# Tuning a nanobody against an Acinetobacter signal peptide-containing protein

Target sequence: MKKIVLSLSICFFSTSALAVTNCGPYKVKSIQTQANDVLVEFLSSDGKSYFKQIGLWSSPSTRPFLATAMQAFAMNKPVSIRYAQDNYLCASTEYTVPIIMIRIANS

Starting nanobody (VHH): EVQLVESGGGLVQPGRSLTLSCAASGFTFGYLSMGWYRQAPGKQRELVAAIDKNGTNYADSVKGRFTISRDNAKNSIYLQMNSLRPEDTALYYCALFGYDPEDGFPEPRSYWGQGTQVTVSS

Predicted complex (target, then binder):
Amino acid sequence: MKKIVLSLSICFFSTSALAVTNCGPYKVKSIQTQANDVLVEFLSSDGKSYFKQIGLWSSPSTRPFLATAMQAFAMNKPVSIRYAQDNYLCASTEYTVPIIMIRIANS
Amino acid sequence: EVQLVESGGGLVQPGRSLTLSCAASGFTFGYLSMGWYRQAPGKQRELVAAIDKNGTNYADSVKGRFTISRDNAKNSIYLQMNSLRPEDTALYYCALFGYDPEDGFPEPRSYWGQGTQVTVSS
Repeated sequence: MKKIVLSLSICFFSTSALAVTNCGPYKVKSIQTQANDVLVEFLSSDGKSYFKQIGLWSSPSTRPFLATAMQAFAMNKPVSIRYAQDNYLCASTEYTVPIIMIRIANS
Repeated sequence: EVQLVESGGGLVQPGRSLTLSCAASGFTFGYLSMGWYRQAPGKQRELVAAIDKNGTNYADSVKGRFTISRDNAKNSIYLQMNSLRPEDTALYYCALFGYDPEDGFPEPRSYWGQGTQVTVSS
């Protein structure tokens, strides 16, 4: 006679708090649309500027982000941007990490 | 072809020092930024230190312990890592973000090395 042993598997689901980095406020100093992506030059109030990627064209969020950046540029209004990465170094020029939010903000 | 070659990684005890080197070759454009990134297992890649037109900048976790420097004659950057801690254990990458010399705007591609391992343990 074969004995069937039922083992109870306990599934542990862990939830991680999202850790994000907010950068800004910035003025939009320049916008560069490229074959595969969009770069924006952000100007900090201390006179330093940084180039960042707001998105790849393959990402559906890139066009809305570009529209927000263009409006801020035209109106000369400050923006804030957000990265998915924890402890992202805002004071950097790099353009392989896309933003996850851009917001026009009144100073 | 653009190449970035990192060296200087290794196994060291906590509190010791290492110097990483990154030699860049094969490019005819200027740079907007060169820097060091690191990625520990299960972690996101993070910028550690960078040199750009605004000067140098450092992640908060390494300020006062790490120093980035550049040797233009050798097209190289260095990362002096002092007072190393186990949490500095990671694969360290050199990266370059360039500009087109004709108009001075960003070169679309970024360039990366293969990485050099730094392991801090007793």

The site combines target strands carrying Q32, L39 and K48–F51 with a loop region spanning Q85–T96. Initially, the nanobody's CDR1 sits against target F51 and T93, while CDR2 reaches target K48, S49, L89 and A91. From CDR3, F97 lies along target E94–T96, and P106 nestles against target L39, F51 and Y95.

All structures and binding outcomes here are computed, not measured. Numbering is sequential along each chain, with no antibody scheme. Every substitution is made in the nanobody, starting from the best design so far, called the parent.

## Round 1: D52E, F105L

D52E in CDR2 with F105L in CDR3 is disfavored by the calculation, so the parent stays. D52 only grazes target Y50, S92 and T93, and F105 brushes target Q32. The variant cannot be placed reliably, and such light contacts don't explain why.

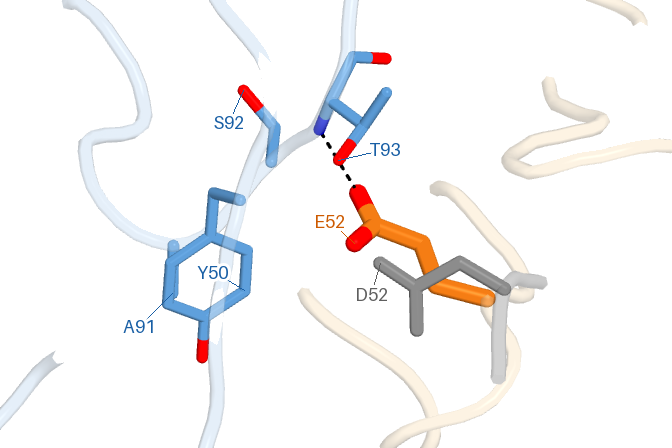
D52E near target Y50, A91, S92 and T93, with the old side chain gray, the new orange and target residues blue. Throughout, dashed lines are the polar contacts of just the one model drawn; some don't hold up in repeat predictions, and the text doesn't count them.

## Round 2: A59L, S110T

A59L in CDR2 plus S110T in CDR3 is superior by the score and becomes the parent. Alanine hardly reaches target L89, whereas the longer leucine rests against target N87. T110 skims target Y95 and T96. In the framework, Y37 gains a hydrogen bond to target E94 and W112 meets target T96, although P108 leaves target Q34. Broader coverage of the loop may explain the gain.

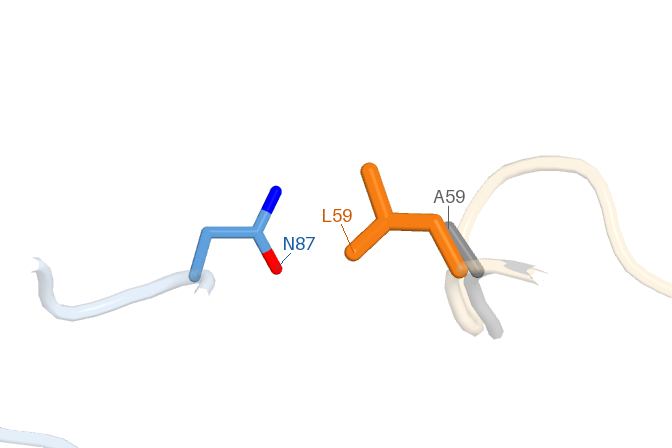
A59L beside target N87.

## Round 3: F97K

F97K in CDR3 is far less likely to bind, by the model, and is dropped. The phenyl ring lies against target E94, Y95 and T96, while lysine yields no dependable pose. Despite the nearby glutamate, a flexible, charged chain apparently cannot replace that flat, nonpolar surface.

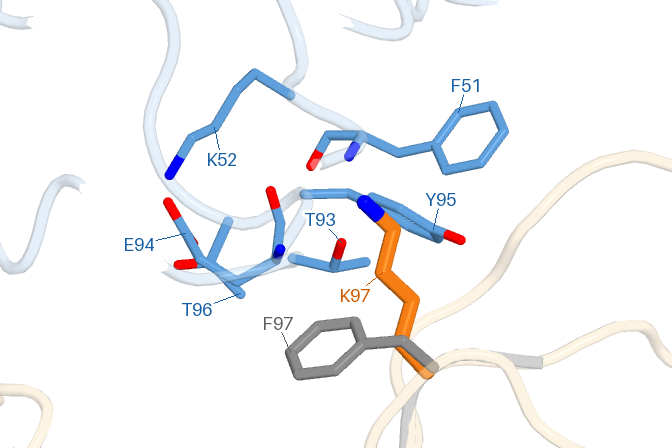
F97K overlaid on the parent's pose, with target F51, K52 and T93–T96.

## Round 4: S33T, N54G

The calculation strongly disfavors S33T in CDR1 with N54G in CDR2. In the parent, which stays, S33 hydrogen-bonds to the backbone of target T93, and N54 to that of target S49 while leaning on target K48. The variant's placement is uncertain. Threonine's methyl may crowd its neighbor, and glycine removes a contacting side chain.

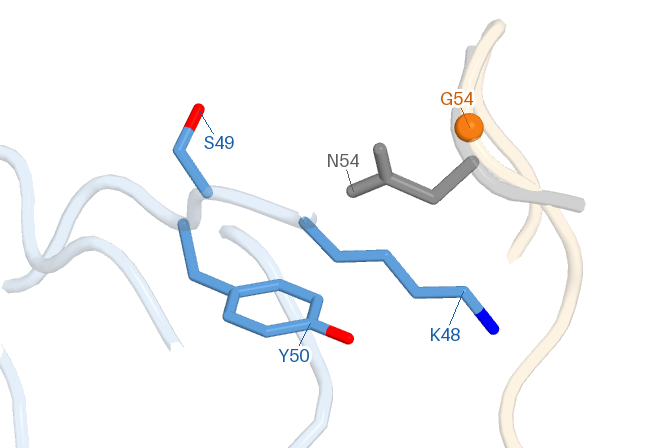
N54G overlaid on the parent's pose, with target K48, S49 and Y50.

## Round 5: K53Y, F97N

K53Y in CDR2 with F97N is far inferior by the score and is discarded. No reliable complex emerges. K53 only brushes target S49 here, so losing the F97 ring from target E94–T96 is the likelier cause, given round 3.

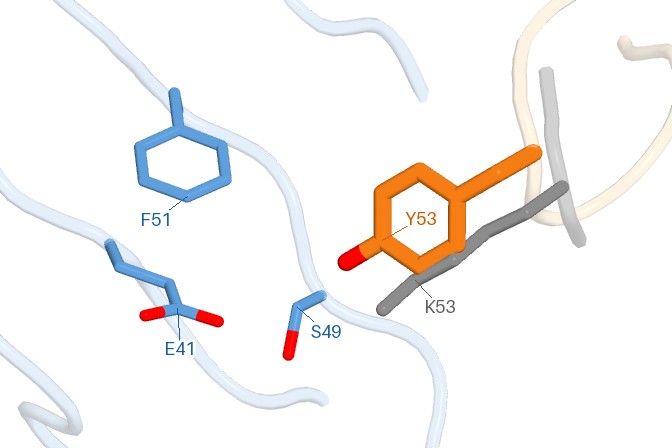
K53Y near target E41, S49 and F51.

## Round 6: D52L, N57L

With D52L and N57L in CDR2, the model finds binding much less likely, and the parent stands. N57 fits against target L89 and A91 and hydrogen-bonds to the latter's backbone, while D52 skims target Y50 and T93. Leucine side chains cannot form hydrogen bonds, which may be why the variant finds no settled position.

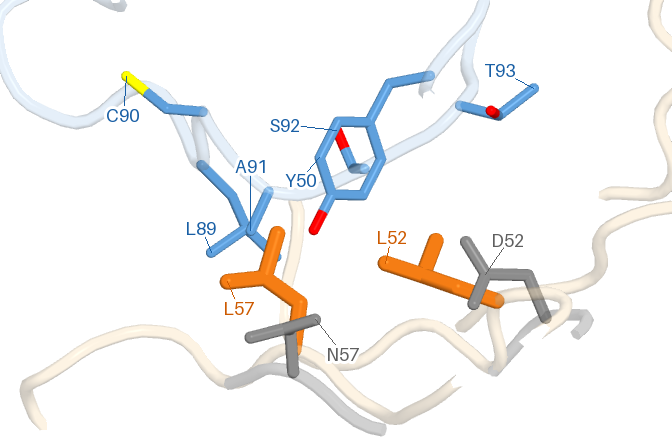
N57L and D52L overlaid on the parent's pose, with target Y50 and L89–T93.

## Round 7: L32Y, K53P

L32Y in CDR1 with K53P is heavily disfavored by the calculation and is not kept. L32 sits against target F51 and T93, where tyrosine may be too bulky, and proline could distort CDR2. Without a trustworthy pose, both remain guesses.

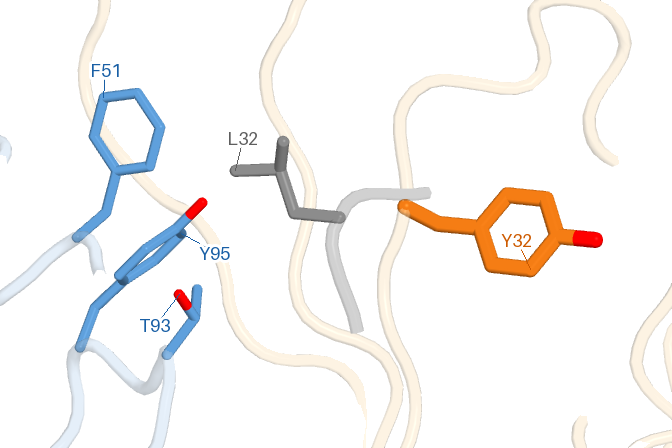
L32Y overlaid on the parent's pose, with target F51, T93 and Y95.

## Round 8: D52M, N54Y

By the score, D52M with N54Y is far inferior, leaving the parent unchanged. Larger side chains replace small polar ones facing target K48–Y50 and T93, and the variant has no clear placement. As in round 4, losing the N54 contacts may contribute.

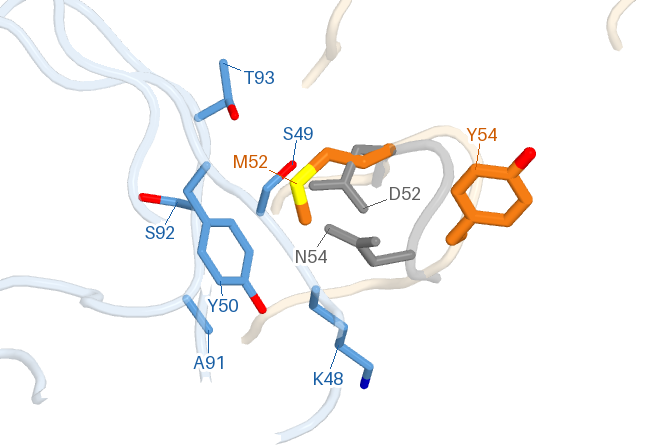
N54Y and D52M overlaid on the parent's pose, with target K48–Y50 and A91–T93.

## Round 9: E107D

E107D in CDR3 is more likely to bind, by the model, and is carried forward. The side chain keeps its charge and shortens by a methylene. Both versions only graze target Y95 in this comparison, so the contacts don't explain the gain.

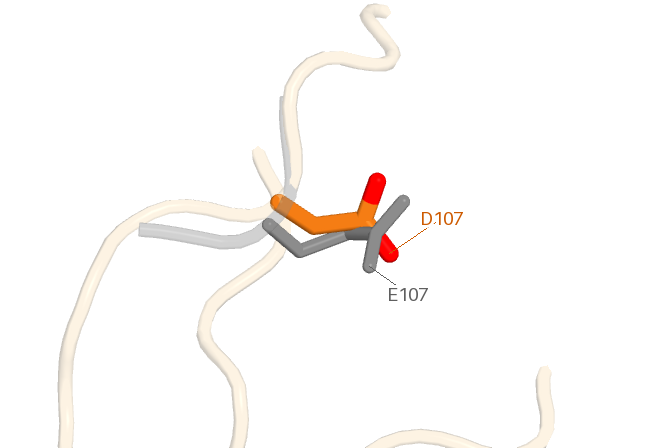
E107D, with no target residue close enough to draw.

## Round 10: F97Y, P106S

F97Y with P106S, both in CDR3, is strongly disfavored by the calculation and is dropped. Y97 keeps its packing against target Y95 but loses target E94 and T96. P106 covers target L39, F51 and Y95 and makes a backbone hydrogen bond to target Q32; serine offers only a hydrogen bond to target Y95. Binder E46 gains a bond to target N87, but S33 loses its bond to target T93. The new polar contacts seem a poor trade for the packing.

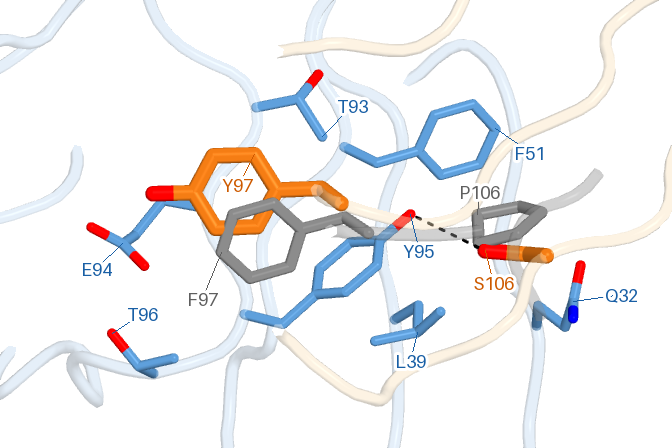
P106S and F97Y with target Q32, L39, F51 and T93–T96.

## Round 11: Y58F, P106S

Y58F in CDR2 with P106S is inferior by the score, so the parent holds. Either ring at 58 merely brushes target L89, while S106 has no stable contact. The E46 gain and S33 loss recur, and P108 meets target Q34. Losing proline's compact, rigid ring is the suspect shared with round 10, though it is not isolated.

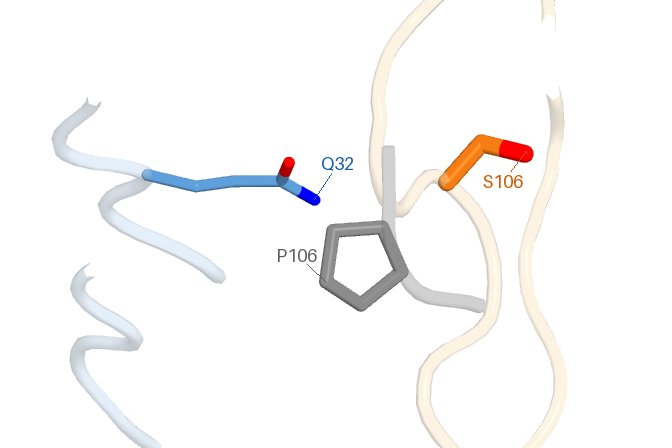
P106S near target Q32, with the parent overlaid on the variant's pose.

## Round 12: K53V, G104M

The model rates K53V with G104M in CDR3 less likely to bind, and neither is kept. In this parent K53 hydrogen-bonds to target S49, which valine's side chain cannot do. Neither residue at 104 steadily engages the target. P108 picks up target Q34, but L47 slips off target E94 and P106 off target Y95, suggesting a wider shift.

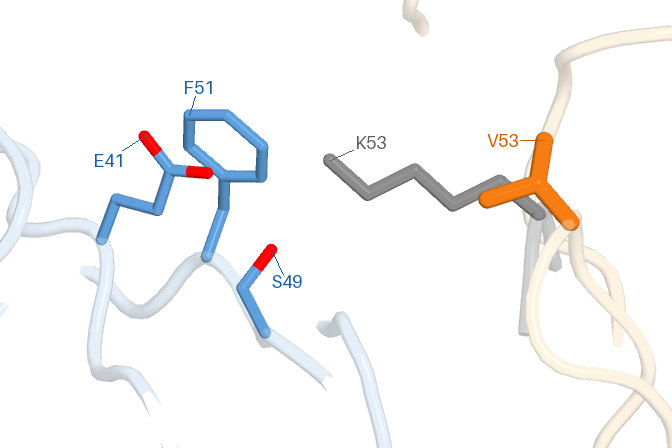
K53V near target E41, S49 and F51.

## Round 13: Y58Q, R109K

The calculation favors Y58Q with R109K in CDR3, making this the new parent. Glutamine skims target L89 just as tyrosine does, and lysine gives up arginine's faint touch on target Y95. These contacts offer no clear reason for the improvement.

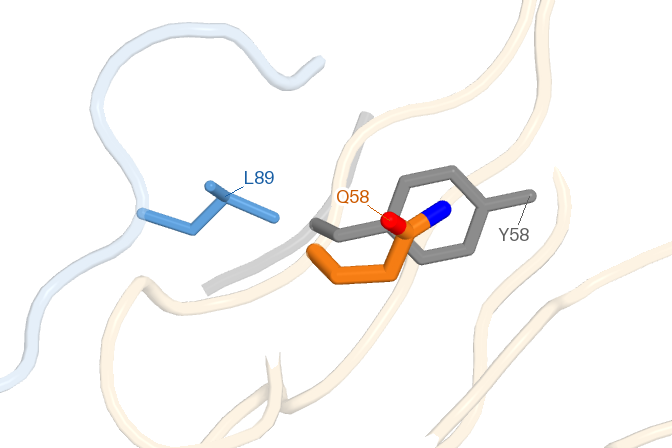
Y58Q beside target L89.

## Round 14: S33Y

S33Y is inferior by the score and is set aside. Tyrosine still rests against target T93 but loses serine's hydrogen bond to its backbone. L32 also leaves target F51 and T93, and D107 loses the backbone bond it now makes to target Y95. The large ring probably pushes the surfaces apart.

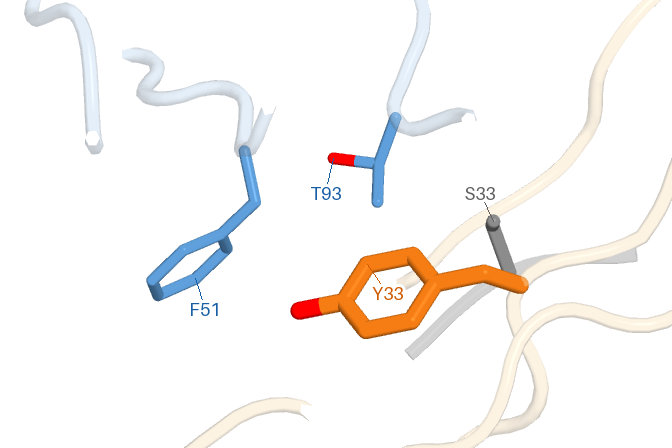
S33Y with target F51 and T93.

## Round 15: N54P, N57R

N54P with N57R is much less likely to bind, by the model, and the parent remains. The asparagines meet target K48, L89 and A91, whereas the variant has no convincing pose. Proline may strain the CDR2 turn, and arginine may be too long to reproduce the bond to target A91.

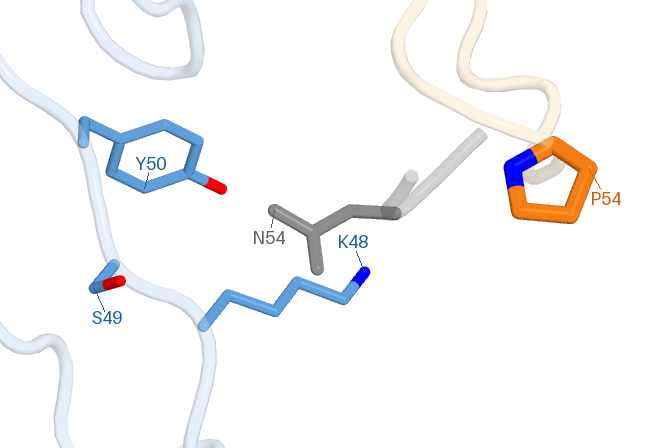
N54P overlaid on the parent's pose, with target K48, S49 and Y50.

## Round 16: L59N

L59N is about level by the score, so leucine stays. L59 now lies against target N87 and L89, while asparagine keeps only the former. Reaching target N87 may therefore matter more than being hydrophobic.

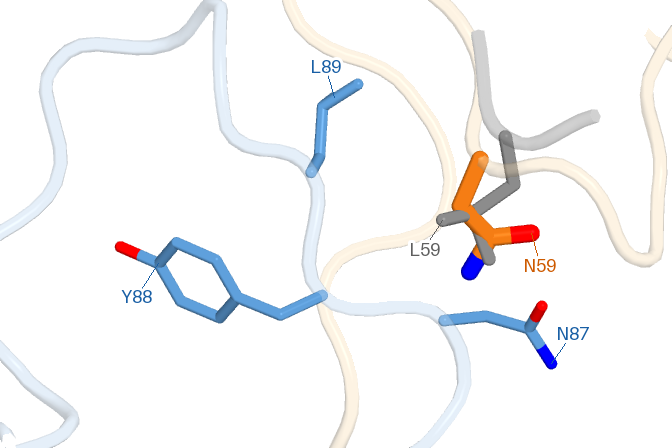
L59N with target N87, Y88 and L89.

## Round 17: D52S, N57P

D52S with N57P is sharply disfavored by the calculation and is discarded. The variant cannot be positioned with confidence. Proline lacks the amide that bonds to target A91, a plausible cause, but replacing D52 beside target Y50 and T93 may also hurt.

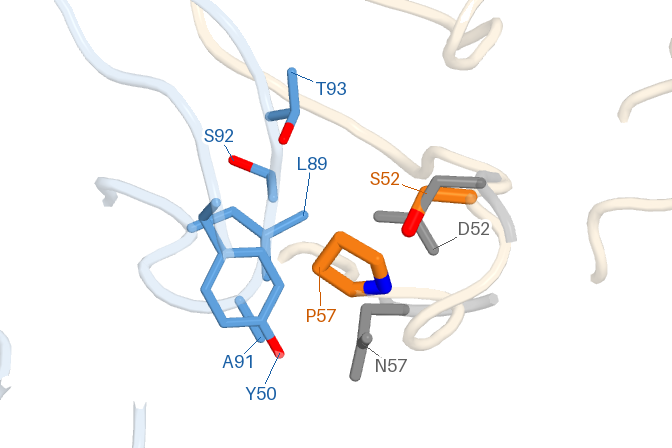
N57P and D52S overlaid on the parent's pose, with target Y50, L89 and A91–T93.

## Round 18: L59A, T110S

L59A with T110S, reversing round 2, is far inferior by the score and is not adopted. Alanine loses target N87 and scarcely reaches target L89, while serine only grazes target T96. Framework Y37 and L47 both lose their hold on target E94, suggesting that the parent's pair helps seat the framework.

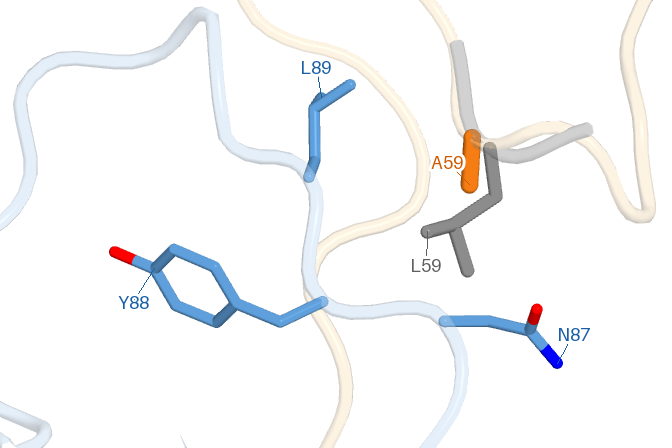
L59A with target N87, Y88 and L89.

## Round 19: Q58L, D107W

Q58L with D107W makes binding far less likely, by the model, so the parent is retained. Position 58 still brushes target L89, and the backbone at 107 still bonds to target Y95. The contacts don't explain the drop, though exposing hydrophobic side chains to solvent might.

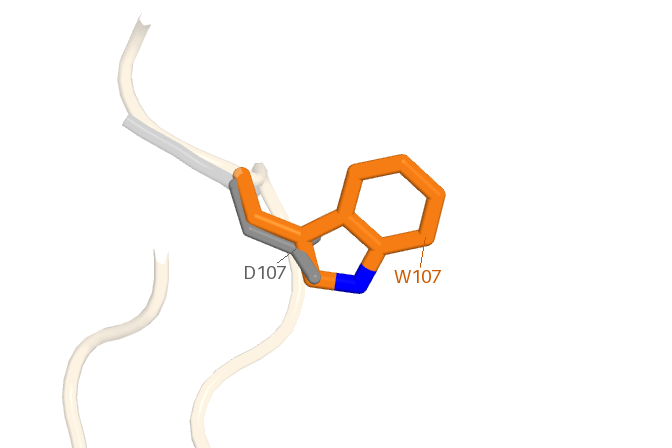
D107W, with no target residue close enough to draw.

## The final design and what this target wants

The best design comes from round 13 and carries Y58Q, A59L, E107D, R109K and S110T. It is far superior to the start by the score, and its interface is predicted with confidence.

Final sequence: EVQLVESGGGLVQPGRSLTLSCAASGFTFGYLSMGWYRQAPGKQRELVAAIDKNGTNQLDSVKGRFTISRDNAKNSIYLQMNSLRPEDTALYYCALFGYDPEDGFPDPKTYWGQGTQVTVSS

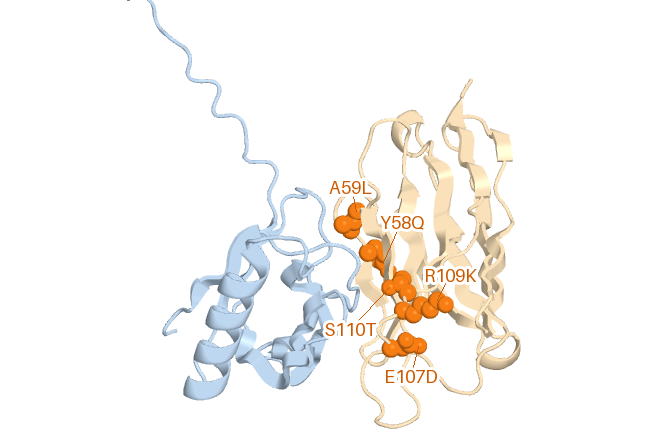
The final complex, with the target pale blue, the nanobody pale orange and side chains that differ from the start as orange spheres.

The predictions favor nonpolar packing around target F51 and Y95, supplied by binder L32, F97 and P106. Around that core, they favor small polar side chains: S33 and N57 bonding to the target loop's backbone, and N54 against target K48. Only positions 33 and 97 in these groups are tested alone, so the rest is less certain.

At the edge, the calculation prefers a medium-sized residue at 59 reaching target N87, together with T110, while framework Y37, L47 and W112 engage target E94 and T96. It also prefers aspartate to glutamate at 107, and favors Q58 paired with K109.

On these predictions, avoid lysine at 97 and a bulky ring at 33. Be wary too of replacing D52, K53, N54, N57 or P106, since every pair of substitutions involving one of them is disfavored.